# Side-chain swaps in a minibinder against a CheW-like protein

Target, a CheW-like domain-containing protein from Eubacteriales: MDQDNQFNAVPEEGVPAPALDAQTVKYLLFCSDNLLFGVSADYVVEIITNHAITKLPLVPNYIRGIINLRGQIIPIVDIRLLLGQPSQSDNCIIILNIEDTLVGILVDTVQKMIDVDTALILPSPSQDTRNLVSGMCSLSEEQTMLVFDCPQILNQP

Starting minibinder, 91 residues: VKLVLVVIIPLLNSAFAQPITEENYDGSFGVDASFETEDYLTHVSQAPNGEIVVLSFELDPGLSRRENLRESRREARRFNRRYARELLRRQ

Backbone model:
């Protein structure tokens, strides 16, 4: 760990190793109504399919119900309804940990994990009524990821 | 707040349920999830025997949202305590 190597074509003392850009974050891609969303993998606990959901009376319509996952009661939010989209199957649930609160979201499909440079995330040009999209990121000429704002799930009326 | 609905949902697979006993019950069990609509607060709890207790309360328009939440959670915990003692007595 010595800086005296600079005459070997490398500058000396405090040669800063290029830090890996701390702005690169893993996102889980999922689809809802032909839109592509990304959620930071830091929120993601697991993805479950074909789990029965217990319906609840006298709750908001976007609360699909609850599940018991390994002894924990987890509320299941149908984000398709929050986003103003049609509800389709109840087959695909992403379990999220948001500020030590577990919540499941119903989505149409899950795709893959990707690494995203957060400096490339642009502000969303409009606020939806639920504030569930915090930005957008072009992944290719053909795909744009909408950045899902997980904390806003806990702020729904 | 006024309790207007009580639903007890049995656990479908009783092999995972435990009988409630003095050792696994400390006098109450807590509220696991809460949901609010315009007119109701619904609190969901899991009893130690695995049953799901769903309690819906009508909001009091004379109270703030925070006050309604606090009072209905308190009443739900009171209900849960009484229900747990009833389960213990039935054994």
């Amino acid at each position: 760990m010595d800086q005296d190597n600079q005459f070997n074509a490398v500058p000396e003392e405090g040669v800063p190793a290029p830090a890996l850009d701390a702005q690169t974050v893993k996102y889980l891609l999922f689809c809802s109504d032909n839109l592509l969303f990304g959620v930071s993998a830091d929120y993601v606990v697991e993805i479950i399919t074909n789990h029965a959901i217990t319906k609840l009376p006298l709750v908001p319509n976007y609360i699909r119900g609850i599940i018991n996952l390994r002894g924990q009661i987890i509320p299941i939010v149908d984000i398709r309804l929050l986003l103003g989209q049609p509800s389709q199957s109840d087959n695909c649930i992403i379990i999220l940990n948001i500020e030590d609160t577990l919540v499941g979201i119903l989505v149409d499909t899950v795709q893959k994990m990707i690494d995203v440079d957060t400096a490339l995330i642009l502000p969303s040009p409009s606020q939806d009524t639920r504030n569930l999209v915090s930005g957008m990121c072009s992944l290719s000429e053909e795909q744009t990821m909408l950045v899902f704002d997980c904390p806003q799930i806990l702020n729904q009326p | 707040v006024k309790l207007v609905l009580v639903v007890i949902i049995p656990l479908l697979n009783s092999a995972f349920a435990q009988p409630i006993t003095e050792e696994n019950y400390d006098g109450s069990f807590g509220v696991d999830a809460s949901f609010e609509t315009e007119d109701y607060l619904t609190h969901v709890s899991q009893a130690p025997n695995g049953e799901i207790v769903v309690l819906s309360f009508e909001l009091d328009p004379g109270l703030s949202r925070r006050e309604n939440l606090r009072e209905s959670r308190r009443e739900a915990r009171r209900f849960n305590r009484r229900y747990a003692r009833e389960l213990l007595r039935r054994q």

The site centred on a greasy target loop, L56 to P60, and nearby strand residues I73 and P75. The binder laid its strands across this surface. All structures were computed rather than measured, and so were the binding changes, which reflect how a model judged each mutant's interface.

## 1. F35Y+V54Q

With F35Y+V54Q, predicted binding dropped far below that of the starting design. Binder F35 had nestled among target L56, V59, I63 and P75, while binder V54 met target P57. Both swaps brought polar groups to oily surroundings, which may explain why no reliable pose emerged.

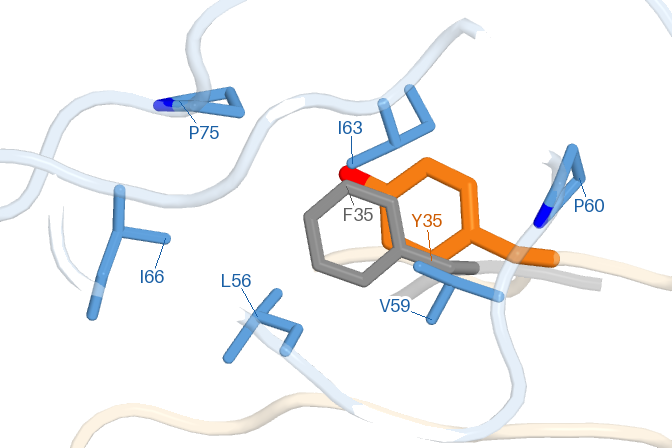
F35Y near target L56, V59, I63 and P75, with the old side chain gray, the new one orange and target residues blue. Here and below, any dashes link polar atoms that lie close in one sampled model; the description keeps to bonds found in a majority of the models.

## 2. F35V+I52V

Binding-wise, the F35V+I52V mutant was predicted to be severely impaired, and it could not be placed with confidence. Both strand positions stayed hydrophobic but shrank, plausibly underfilling the space around binder F35 or loosening binder I52's contact with target I73.

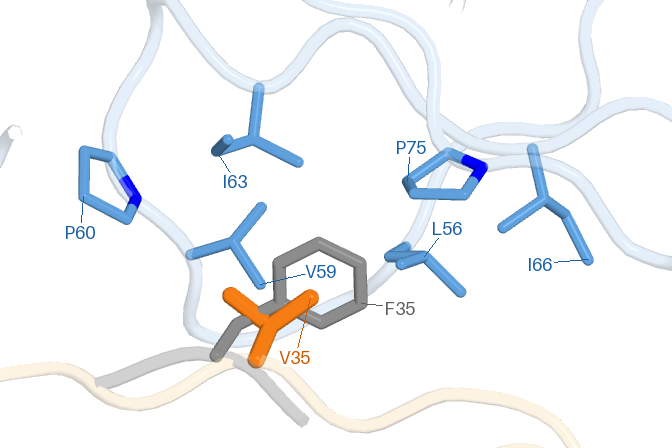
F35V beside target L56, V59, I63 and P75.

## 3. N13E+S14G+L59I

The N13E+S14G+L59I mutant was expected to bind more tightly than the start and became the best design so far. None of these binder loop positions held a steady target contact before or after. Binder Q46 gained a hydrogen bond to target N68, suggesting an indirect benefit.

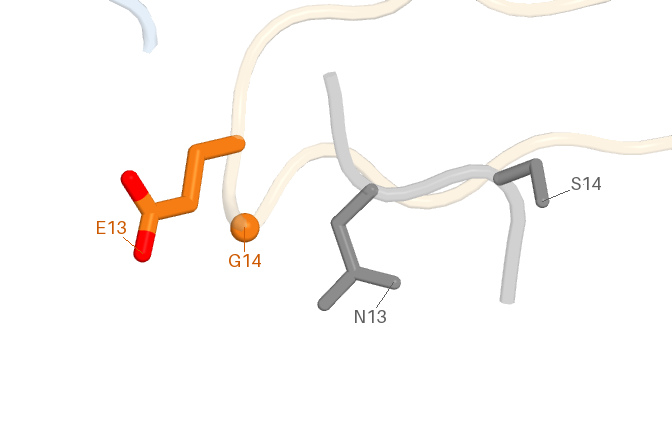
N13E and S14G, with the old binder laid onto the new pose and no target residue close enough to draw.

## 4. L5A+E36H+V44T

L5A+E36H+V44T made modelled binding deteriorate sharply, leaving no dependable pose. On the binder's strands, L5 had covered target P57 and L58, V44 had met target L56, and E36 had only grazed the site. Lost hydrophobic packing was a likely cause, though no swap was isolated.

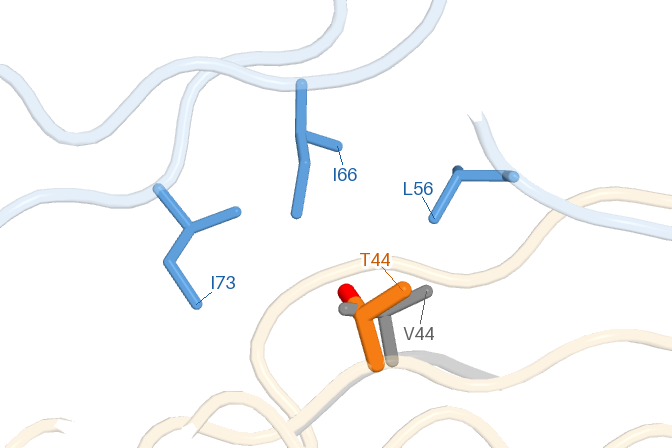
V44T beside target L56, I66 and I73.

## 5. L11P+G27R

Given L11P+G27R, predicted binding rose, and both swaps were kept. Neither binder position, in a loop and the first helix respectively, made steady target contact. However, binder L12 gained packing against target I66 and I67, while binder D32 eased off target I73. Proline may have stiffened the loop and positioned its neighbour.

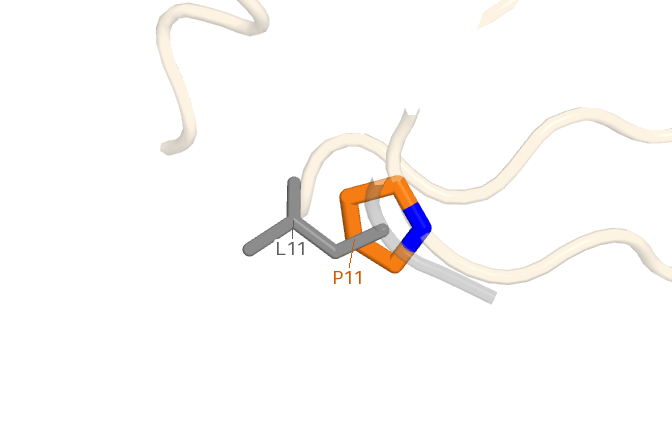
L11P, with no target residue near enough to show.

## 6. A15Q+D32N+T42Y

The A15Q+D32N+T42Y mutant was heavily impaired in computed binding, and its pose was uncertain. Binder A15 and D32 had been marginal, but binder T42 had hydrogen-bonded to the backbone of target L58 and rested against V59. A bulky tyrosine probably could not reproduce that close fit.

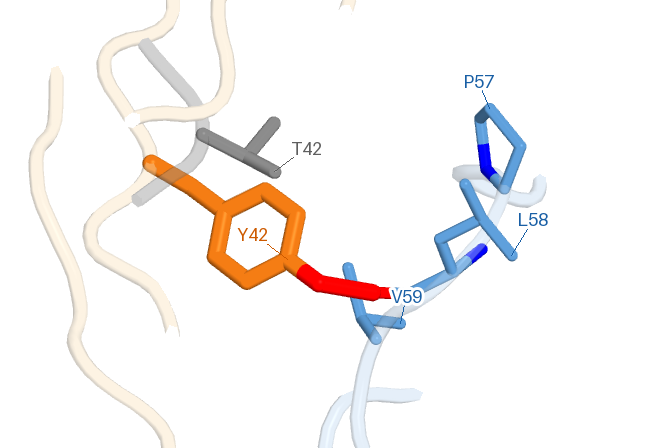
T42Y beside target P57, L58 and V59.

## 7. E13N+R27G+D32N

The E13N+R27G+D32N mutant was expected to bind less tightly than the best design so far. Restored binder N13 hydrogen-bonded to the backbone of target N68, while the other swapped residues made no steady contact. That gain was apparently outweighed as binder L12 left target I66 and I67 and binder Q46 lost its bond to N68.

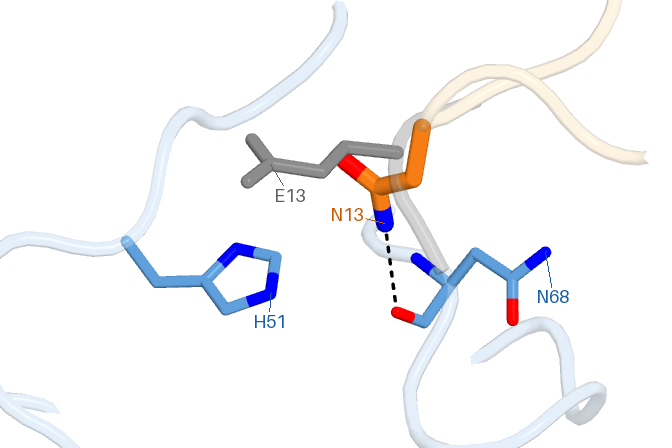
E13N beside target H51 and N68.

## 8. A33L+I52V

With A33L+I52V, modelled binding improved, and both swaps were carried forward. On the binder's second strand, leucine reached target I73 and P75 where alanine had made no steady contact, plausibly filling a hydrophobic gap. Binder V52 still met I73, and binder G14 gained a backbone-to-backbone hydrogen bond with target G71.

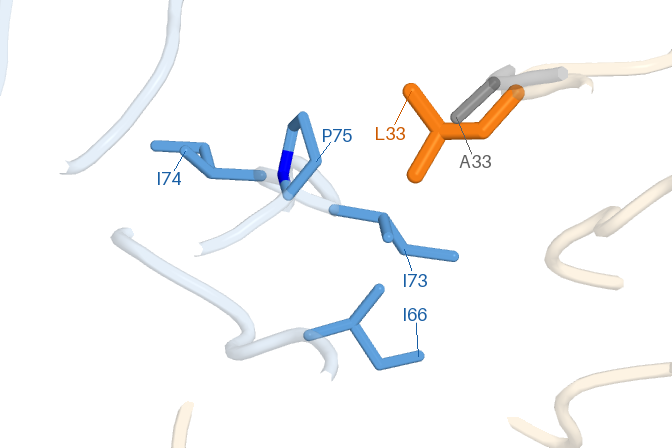
A33L beside target I66, I73, I74 and P75.

## 9. E13H+Y40M+V54L

Predicted binding fell with E13H+Y40M+V54L. Binder H13 stayed peripheral, and M40 only brushed target L58, where tyrosine had packed. The larger binder L54 reached target L56 as well as P57, but binder V44 lost L56, possibly through crowding. Binder I9 and G14 also lost their contacts.

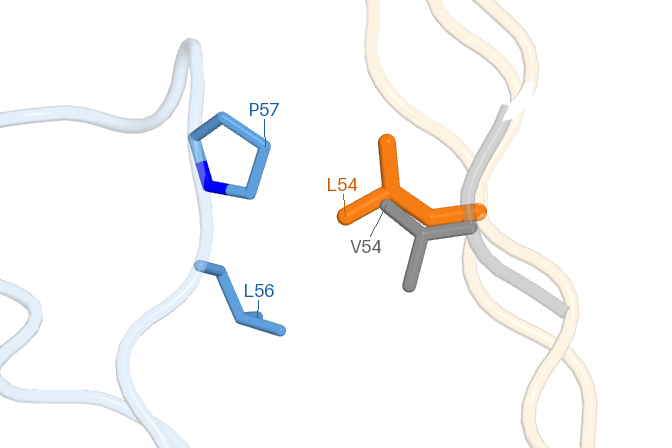
V54L beside target L56 and P57.

## 10. E36K+V52I

Binding-wise, E36K+V52I was predicted to be impaired. Despite the charge reversal, binder K36 still skimmed target P60 and P157, and binder I52 met target I73 as valine had. The bond from binder G14 to target G71 disappeared, but the contacts did not reveal which swap mattered.

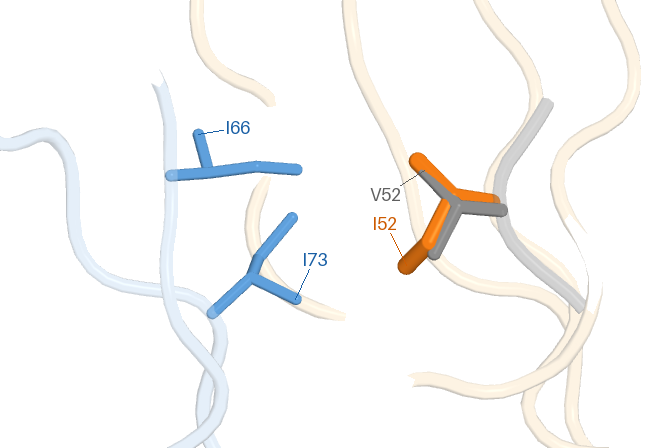
V52I beside target I66 and I73.

## 11. G14L+Y40N

The G14L+Y40N mutant was expected to bind about as tightly as the best design so far and was not kept. Binder N40 still lay against target L58, suggesting that a ring was dispensable there. In the binder loop, position 14 lost its bond to target G71 and L12 left target I67, perhaps offset by E13 settling against target N68.

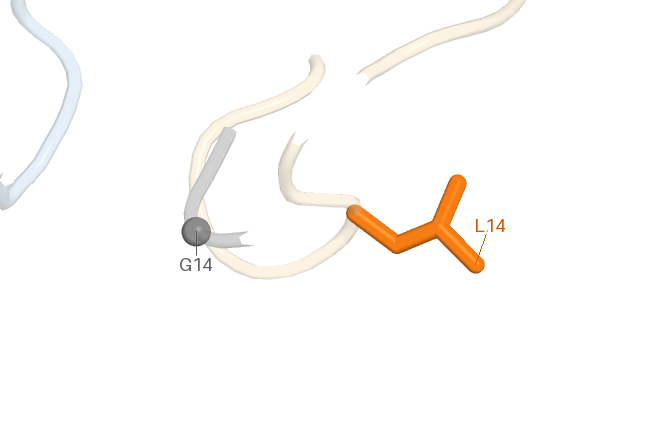
G14L, with the old binder laid onto the new pose and no target residue within drawing range.

## 12. F35Y+Q46E

Modelled binding deteriorated greatly with F35Y+Q46E. Binder Y35 hydrogen-bonded to the backbone of target P57 but gave up I63 and P75, suggesting that its hydroxyl drew the ring out of place. Binder E46 kept the bond to target N68 while losing G71 and I73. Binder T42 also disengaged, and binder L33 left I73.

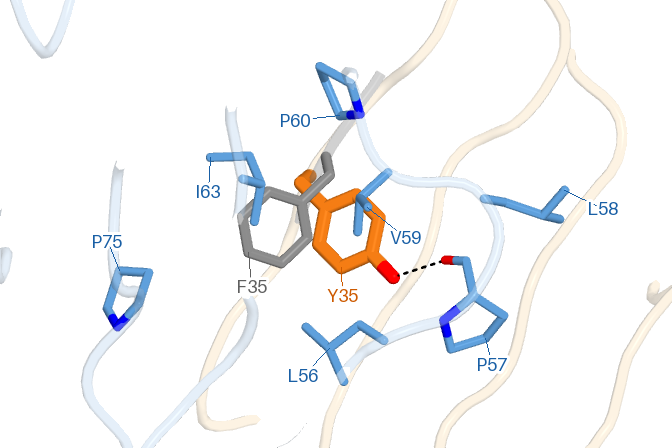
F35Y among target L56, P57, V59, I63 and P75.

## 13. V7A+L12A+L33Q

Given V7A+L12A+L33Q, predicted binding dropped. Binder V7 had made little contact, but trimming binder L12 removed packing against target T54, I66, I67 and N68. Binder Q33 retained target P75 and traded packing on I73 for a bond to its backbone, apparently too little compensation.

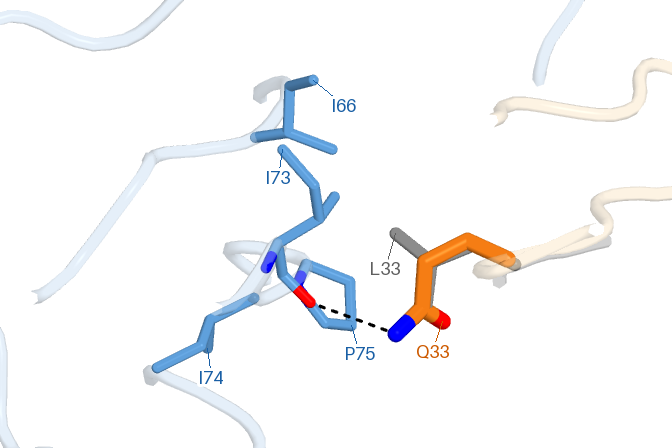
L33Q beside target I66, I73, I74 and P75.

## 14. L12I+A15I

The L12I+A15I mutant was impaired in computed binding. Binder I15 lay against target N68 more fully than alanine had, but binder I12 merely grazed target T54, and binder G14 lost its bond. Isoleucine branches nearer the backbone than leucine and may have been unable to reach the same patch.

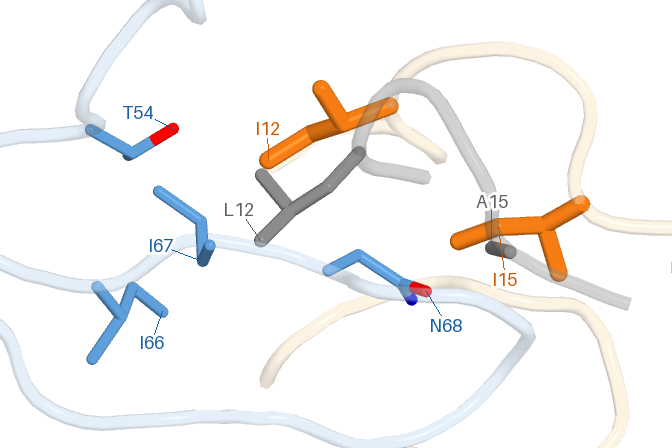
L12I and A15I beside target T54, I66, I67 and N68.

## 15. Y40M+T42R

The Y40M+T42R mutant was expected to bind far less tightly and yielded no trustworthy pose. Both original residues had engaged target L58 from the binder's third strand. As in mutant 6, a large replacement for binder T42 was the likelier problem, although methionine may have contributed.

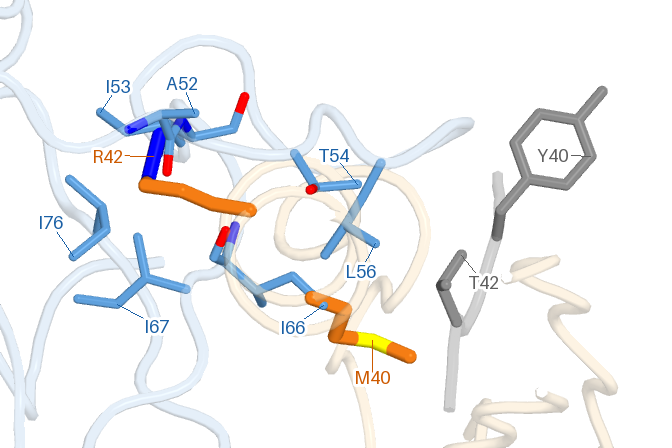
T42R and Y40M, laid onto the earlier design's pose, with target T54, L56, I66 and I67 among the residues drawn.

## 16. T37V+S56L

With T37V+S56L, modelled binding deteriorated steeply, and no clear pose remained. Binder T37 had rested on target V59 and P60, and binder S56 on target L58. Both swaps removed hydroxyls and leucine added bulk, so these positions may suit small polar residues despite their greasy neighbours.

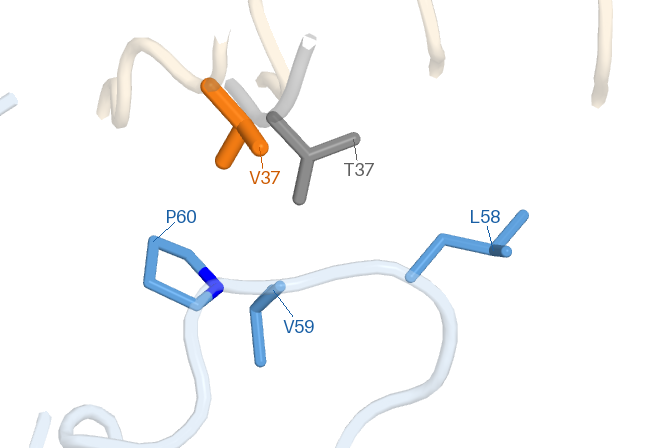
T37V beside target L58, V59 and P60.

## The final design and what the target wants

Mutant 8 was the overall best, carrying L11P+N13E+S14G+G27R+A33L+I52V+L59I. It had a confidently modelled interface and was predicted to bind far better than the start.

Final sequence: VKLVLVVIIPPLEGAFAQPITEENYDRSFGVDLSFETEDYLTHVSQAPNGEVVVLSFEIDPGLSRRENLRESRREARRFNRRYARELLRRQ

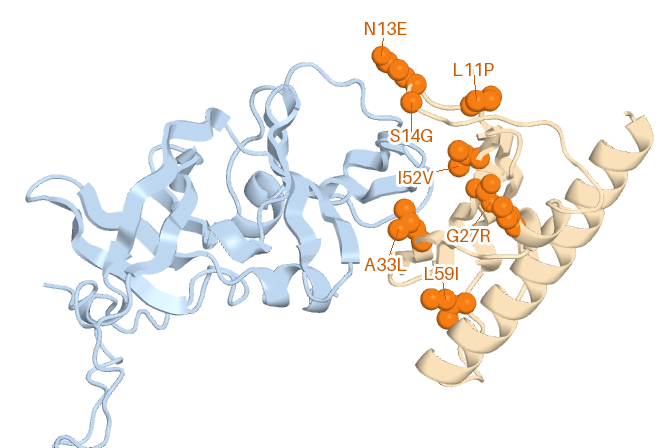
The final complex, with the target pale blue, the binder pale orange and side chains that differ from the start as orange spheres.

The predictions favored closely fitted hydrophobic side chains, though swaps always came in groups, so individual roles remain inferences. Binder F35 filled the space among target L56, V59, I63 and P75. Binder L33 and V52 covered target I73, binder L12 reached target I66 and I67, and binder L5, V44 and V54 lined target L56 to L58. Polar contacts came from compact binder T42, bonded to the target's L58 backbone, and binder Q46, bonded to target N68 and G71.

The predictions disfavored mutants with tyrosine or valine at binder position 35, bulk at 42, alanine or isoleucine at 12, or greasier residues at 37 and 56 together. Binder positions 14 and 40 appeared more forgiving. Overall, they favored preserving hydrophobic packing over trading it for a new hydrogen bond.